The binder covered a patch of helices and loops on its target, a COG4315 family predicted lipoprotein from Cytophagales. This surface included an alanine-rich helix, a stretch bearing phenylalanine, proline and arginine, and several polar side chains.

Target sequence: MGKTLYGFKNDKFNKNNYTNQNAAHDAVWPIYETDQIVVPSTLDKNNFGSITLFGKKQLTYKGWPLYYFDQDGNTRGANKGISFPRAGVWPVVNKDIAAAPQ

Starting sequence of the 72-residue minibinder: SINLSKKEVKETRNLFKKLGAKSAKEAIEKLYKLISKVLNKLVDDEEGWLKAMDLYAEIVLRIKIFDAMENQ

Computed backbone of the complex, before any changes:
Amino acid sequence: MGKTLYGFKNDKFNKNNYTNQNAAHDAVWPIYETDQIVVPSTLDKNNFGSITLFGKKQLTYKGWPLYYFDQDGNTRGANKGISFPRAGVWPVVNKDIAAAPQ
Amino acid sequence: SINLSKKEVKETRNLFKKLGAKSAKEAIEKLYKLISKVLNKLVDDEEGWLKAMDLYAEIVLRIKIFDAMENQ
Repeated sequence: MGKTLYGFKNDKFNKNNYTNQNAAHDAVWPIYETDQIVVPSTLDKNNFGSITLFGKKQLTYKGWPLYYFDQDGNTRGANKGISFPRAGVWPVVNKDIAAAPQ
Repeated sequence: SINLSKKEVKETRNLFKKLGAKSAKEAIEKLYKLISKVLNKLVDDEEGWLKAMDLYAEIVLRIKIFDAMENQ
């Protein structure tokens, strides 16, 4: 489909613990920014939310704040972030992911 | 507005020379490959790979600002 979306291992349900108003963090894992929640009809819209941080709205899925990875570029299906810095730190968010911890 | 200091511009140009990179994209890709090798050596050293990740992020930001300044 489109670009791969990631969660951050240390995030909590609807809580971004990564960006920390740090432009360097955004340069490598930009937030998935959205003006409003638009859900494809094939997905349960109750799984989507948004959080506001530093004047921007970030989409969440099952409580996971969503990010891109800079080195994936605009390449569909690229998933270089699954191993950077190491496996498990930035899991891919798919429709069947377990909800983010409280 | 985001700007690099004169020192940071000089450091970034020197980095491009050391990497043999002709563009910001090429520089960042080469850094990604280099830092990935470092990270593989730091698997059991969490303090080490956290520092390496933060350093990589800071350098990527500098290169992107440098590129934006030069490609206005």

All structures here were computed rather than measured, so every effect on binding should be read as a prediction. At the start, the binder's second helix lay against target Phe84, while its third ran from target Pro85 and Arg86 to the helix bearing target Ala24 and Val28. Below, residues belong to the binder unless marked as the target's.

## Positions 29, 54 and 64

The first mutant had valine in place of Glu29, methionine in place of Asp54 and phenylalanine in place of Lys64. The acidic residues had grazed target Gln71 and His25, respectively, while Lys64 had formed a salt bridge with target Asp70 and a hydrogen bond to the backbone of target Ala27. The mutant ranked far lower and could not be placed reliably. Phenylalanine can make neither of lysine's bonds, which may have contributed.

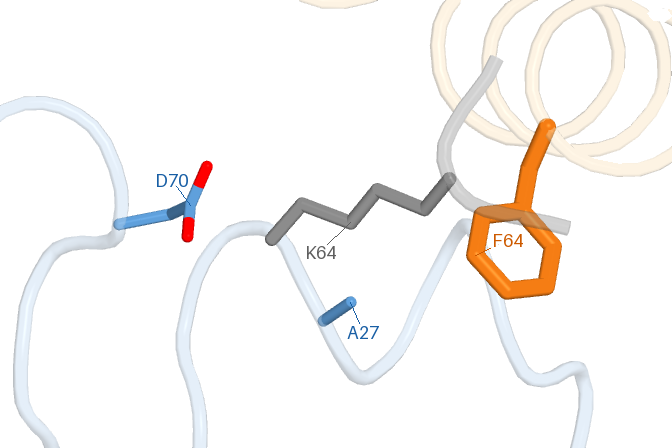
Phenylalanine (orange) in place of Lys64 (gray), with target Ala27 and Asp70 (blue). The close-ups each come from a single predicted structure, whose polar contacts are dashed; only those that persist from model to model count as bonds in the text.

## Positions 32 and 53

Glutamine in place of Tyr32 accompanied leucine in place of Met53. The tyrosine had rested against target Phe69, Gln71, Lys80 and Phe84, and the methionine against target Pro85. The modelled interaction got weaker. Although Leu53 reached target Phe84 and Pro85, Gln32 kept only target Phe84, suggesting that the broad aromatic ring was missed.

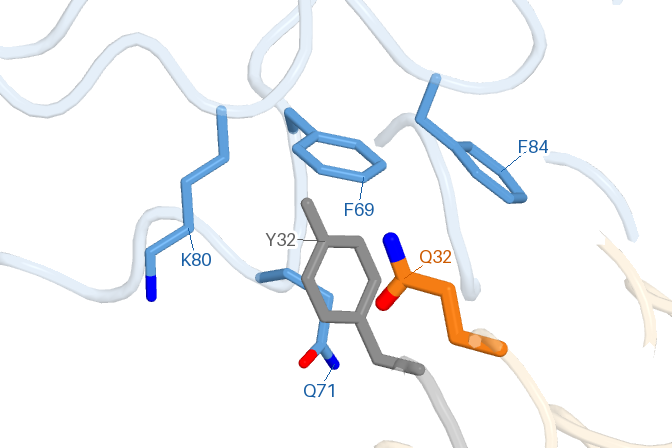
Glutamine in place of Tyr32, with target Phe69, Gln71, Lys80 and Phe84.

## Positions 56 and 61

Next came isoleucine in place of Tyr56, which had touched target Val28 and Phe84, and asparagine in place of Leu61, which had covered target Ala23, Ala24 and Ala27. The pair was predicted to be very damaging. The binder shifted, Ile56 made no consistent contact, and Asn61 retained only target Ala24. Both substitutions removed nonpolar surface, a likely cause.

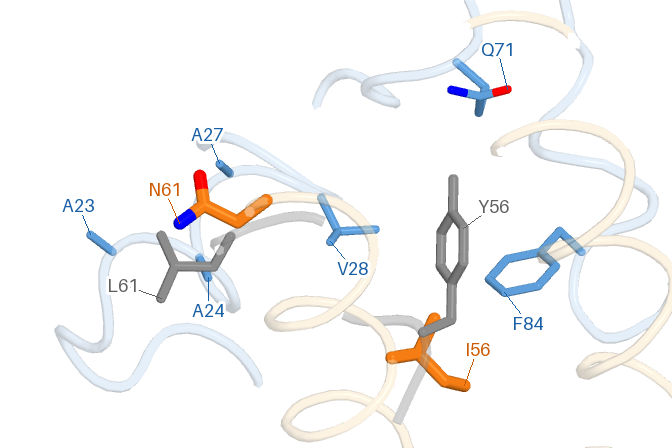
Isoleucine in place of Tyr56 and asparagine in place of Leu61, with target Ala24, Val28 and Phe84.

## Positions 57 and 61

This mutant carried leucine in place of Ala57 and phenylalanine in place of Leu61, both of which had lain against the helix at target Ala24. It ranked far lower, with no dependable binding position. The larger side chains may have prevented the helices from approaching closely.

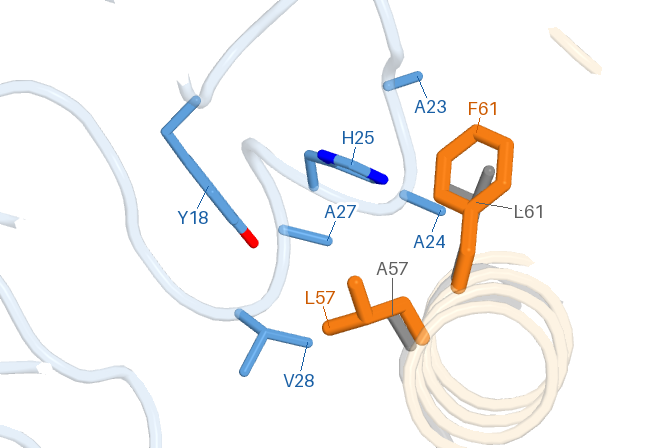
Leucine in place of Ala57 and phenylalanine in place of Leu61, with target Ala23, Ala24 and Ala27.

## Positions 36 and 53

Isoleucine in place of Ser36, which had brushed target Phe84, was paired with histidine in place of Met53, the neighbor of target Pro85. The modelled interaction got stronger, making this the best design so far. Ile36 packed against target Phe84, while His53 met target Tyr18, Phe84 and Pro85 and hydrogen-bonded to target Trp29. The added nonpolar surface, the polar ring or both could explain the gain.

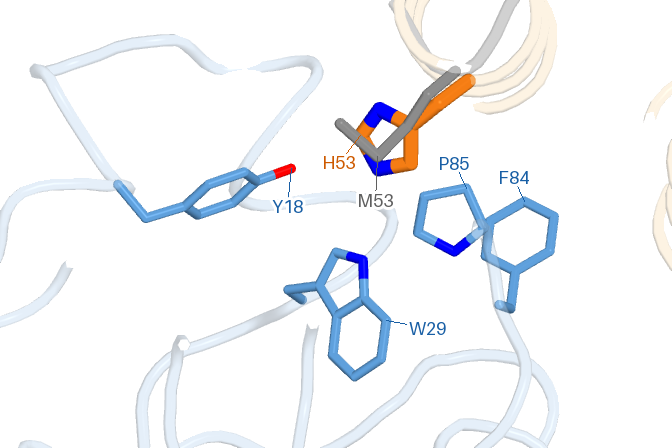
Histidine in place of Met53, with target Tyr18, Trp29, Phe84 and Pro85.

## Positions 40, 42 and 49

That design received threonine in place of Asn40, tyrosine in place of Leu42 and phenylalanine in place of Trp49. Asn40 had lacked a stable partner, Leu42 had made a backbone hydrogen bond to target Arg86, and Trp49 had spanned target Pro85, Arg86 and Val89. The mutant ranked much lower. Tyr42 lost the bond, Thr40 only grazed target Pro85, and Phe49 touched that proline alone, its ring perhaps too small to cover the loop.

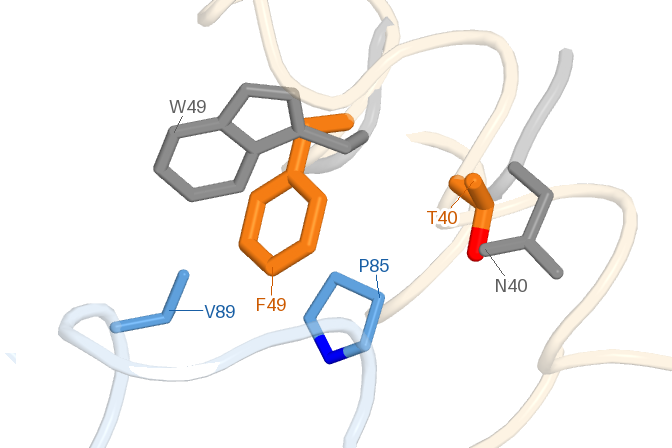
Phenylalanine in place of Trp49 and threonine in place of Asn40, with target Pro85 and Val89 and the old binder overlaid on the new pose.

## Positions 32 and 42

Leucine in place of Tyr32 and glutamine in place of Leu42 altered the ring beside target Phe69 and Phe84 and the residue bonded to target Arg86. The combination was predicted to be severely damaging. No reliable complex emerged, so lost aromatic packing remained only a plausible explanation.

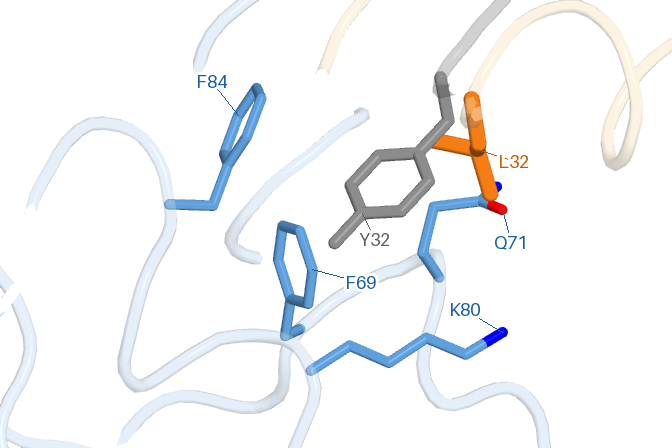
Leucine in place of Tyr32, overlaid on the earlier pose, with target Phe69, Gln71, Lys80 and Phe84.

## Positions 35 and 64

Threonine stood in place of Ile35, which had touched target Phe84, and arginine in place of Lys64, the partner of target Ala27 and Asp70. The modelled interaction got much weaker. The packing and salt bridge survived, but Arg64 lacked the hydrogen bond to target Ala27. So small a change did not readily explain so large a loss.

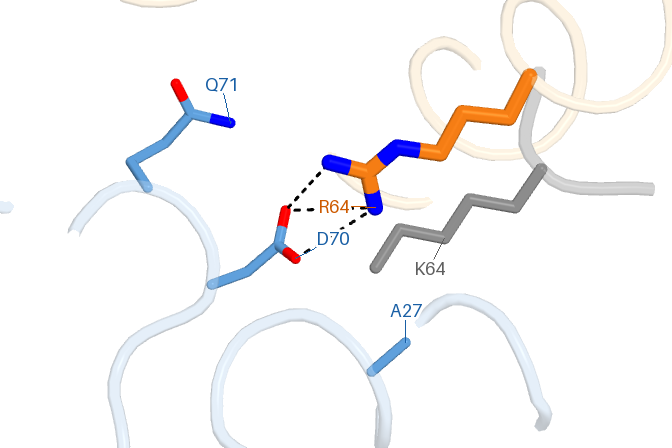
Arginine in place of Lys64, with target Ala27, Asp70 and Gln71.

## Positions 54 and 58

Arginine in place of Asp54 and valine in place of Glu58 changed residues that had only skimmed target His25 and Ala24, respectively. This mutant ranked far lower, and its placement was uncertain. Those light contacts offered little explanation, although the third helix's negative charge may have mattered.

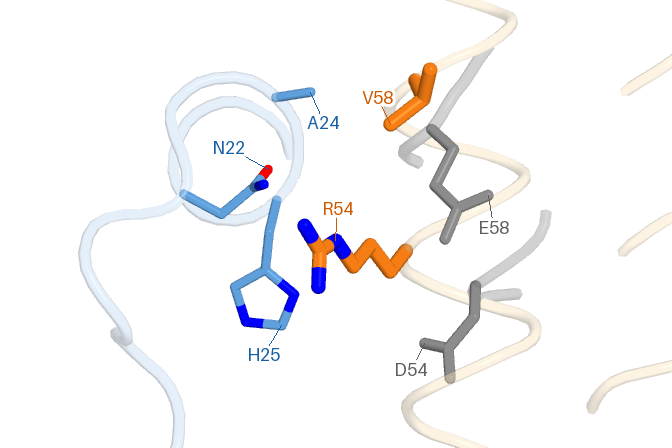
Arginine in place of Asp54 and valine in place of Glu58, with target Asn22, Ala24 and His25.

## Positions 12, 35 and 50

The next mutant combined valine in place of Thr12, threonine in place of Ile35 and phenylalanine in place of Leu50. Only Ile35 had held a consistent contact, with target Phe84. The set was predicted to be advantageous and was carried forward. Phe50 reached target Phe8 and Val89, Glu46 gained a salt bridge with target Lys9, and Val12 stayed off the interface. No substitution could be credited alone, but the presence of Thr35, still against target Phe84, cast suspicion on Arg64 in their earlier pairing.

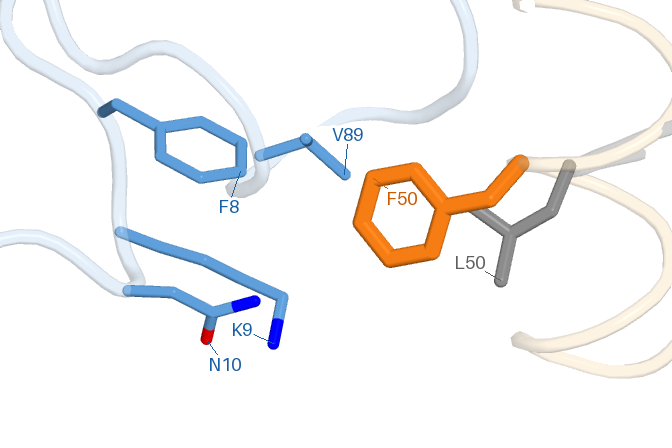
Phenylalanine in place of Leu50, with target Phe8, Lys9 and Val89.

## Positions 32, 61 and 64

Methionine in place of Tyr32, glutamate in place of Leu61 and arginine in place of Lys64 changed residues that had met target Phe84, Ala24 and Asp70, respectively, among others. The mutant ranked far lower than the best design so far. It adopted no convincing pose, and any of the substitutions could have been responsible.

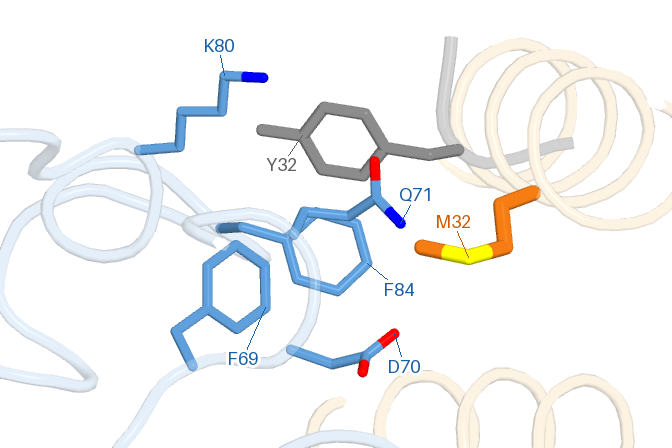
Methionine in place of Tyr32, overlaid on the earlier pose, with target Phe69, Gln71 and Phe84.

## Positions 32 and 61

Methionine in place of Tyr32 and glutamate in place of Leu61 were then tried without the arginine, again altering the packing around target Phe84 and Ala24. The modelled interaction got far weaker. The binder sat differently, with Met32 disengaged and Glu61 hydrogen-bonded to target Gln36. A charged group probably suited the target's alanines poorly, though the missing tyrosine could also account for this.

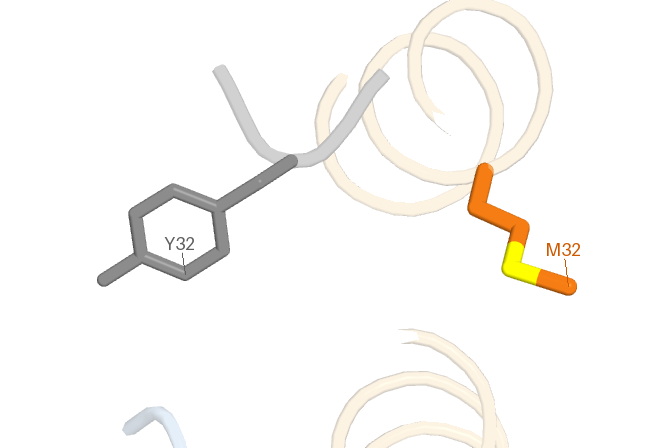
Methionine in place of Tyr32, with the old binder overlaid on the new pose and no target residue near enough to draw.

## Positions 27 and 50

Leucine was introduced in place of Ala27, which had no regular target contact, and in place of Phe50, which had touched target Phe8 and Val89. The pair was predicted to be tolerated, ranking about the same, and was not kept. Leu50 lost those contacts, and the Glu46 salt bridge disappeared. Neither seemed essential, leaving the source of the earlier gain unclear.

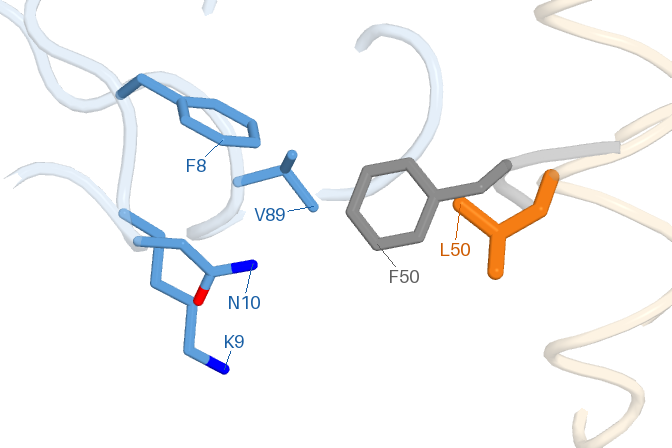
Leucine in place of Phe50, with target Phe8, Lys9 and Val89.

## Positions 46 and 61

Glycine in place of Glu46, the partner of target Lys9, came with valine in place of Leu61, which had covered target Ala23 and Ala24. The mutant ranked much lower. The salt bridge vanished, Val61 reached only target Ala24, and backbone bonds to target Arg86 were lost. Since the bridge had seemed dispensable, valine's shorter reach or glycine's tendency to loosen helices was the likelier cause.

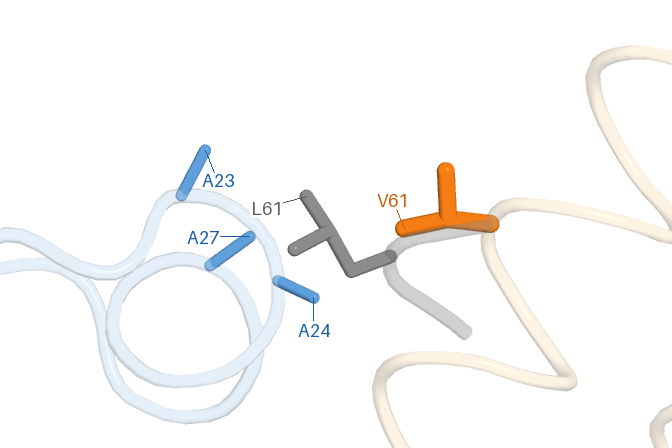
Valine in place of Leu61, with target Ala23, Ala24 and Ala27.

## Positions 29, 36 and 61

This mutant had aspartate in place of Glu29, threonine in place of Ile36 and phenylalanine in place of Leu61. In that order, the originals had grazed target Gln71, pressed against target Phe84 and covered target Ala23 and Ala24. The modelled interaction got weaker. Asp29 hydrogen-bonded to target Gln71, but Thr36 scarcely reached target Phe84, and Phe61 traded target Ala23 for target Ala27. Poorer packing may have outweighed the polar gain.

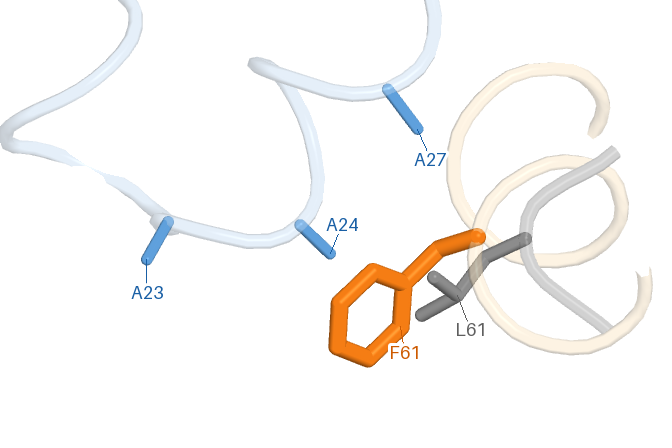
Phenylalanine in place of Leu61, with target Ala23, Ala24 and Ala27.

## Positions 39 and 43

Alanine in place of Leu39 was combined with glutamate in place of Val43. Both originals had made backbone hydrogen bonds to target Arg86, and Leu39 had also touched target Phe84 and Pro85. The mutant ranked higher and became the best design so far. Those bonds persisted, Ala39 lay against target Pro85 and Arg86, and new backbone bonds linked Asn40 to that arginine and target Lys80 to Tyr32, although Lys64 lost its bond to target Ala27. Alanine may have let the loop approach, or glutamate may have complemented the arginine's charge.

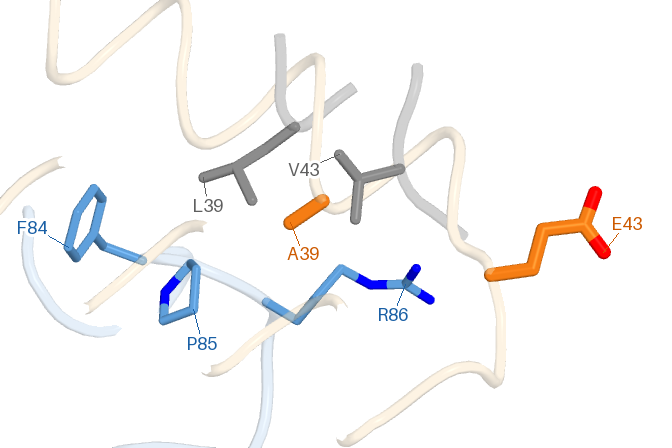
Alanine in place of Leu39 and glutamate in place of Val43, with target Phe84, Pro85 and Arg86.

## Positions 32 and 39

Methionine in place of Tyr32 and glutamate in place of Ala39 changed the residues newly engaged with target Lys80 and Arg86. Together they were predicted to be highly damaging. Met32 kept target Phe69, Gln71 and Phe84 but lost target Lys80. Glu39 retained its backbone bond, yet its packing moved from target Arg86 to target Phe84. Either the lost tyrosine or the added bulk and charge could have been responsible.

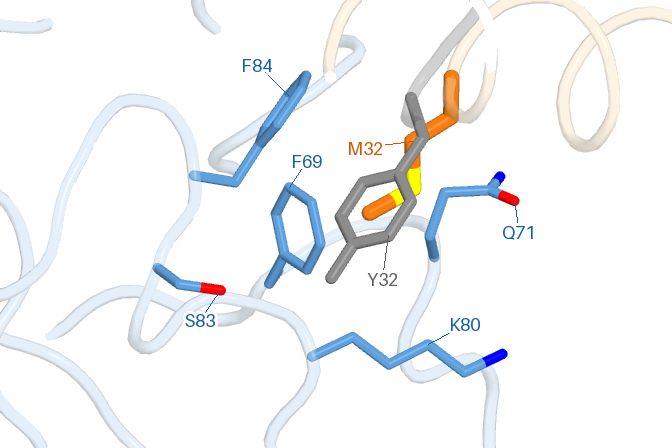
Methionine in place of Tyr32, with target Phe69, Gln71, Lys80 and Phe84.

## The resulting design

The best design overall carried Val12, Thr35, Ile36, Ala39, Glu43, Phe50 and His53, and ranked far higher than the start.

Its sequence: SINLSKKEVKEVRNLFKKLGAKSAKEAIEKLYKLTIKVANKLEDDEEGWFKAHDLYAEIVLRIKIFDAMENQ

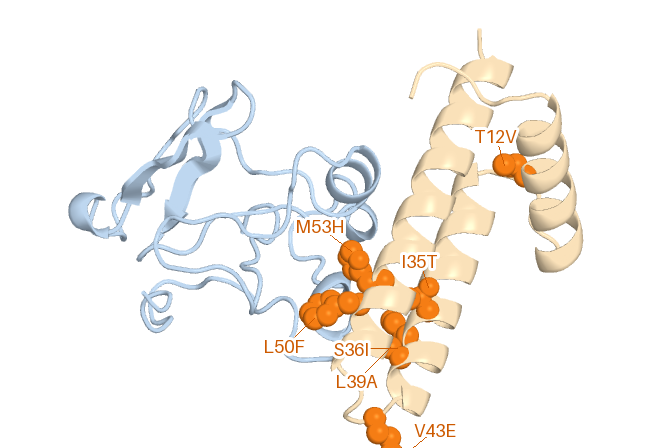
The final complex, with the target pale blue, the binder pale orange and the substituted side chains as orange spheres.

Because substitutions always came in groups, the preferences of single positions remained inferences. The predictions favored surrounding target Phe84 with aromatic Tyr32 and Tyr56, nonpolar Ile36, and His53, whose ring could both pack and hydrogen-bond. Around target Arg86, they favored small Ala39, broad Trp49 and backbone hydrogen bonds from positions 39, 40 and 43. Against the target's alanine-rich helix, they favored small Ala57 and medium-sized, nonpolar Leu61, with acidic residues at 54 and 58 and Lys64 paired with target Asp70. Position 50 appeared to accept leucine or phenylalanine.

The changes to avoid, on these predictions, were replacing Tyr32, Leu61 or Lys64, each of which repeatedly accompanied a lower rank, and, on thinner evidence, shrinking Trp49 or Tyr56, enlarging Ala57 or removing the acids of the third helix.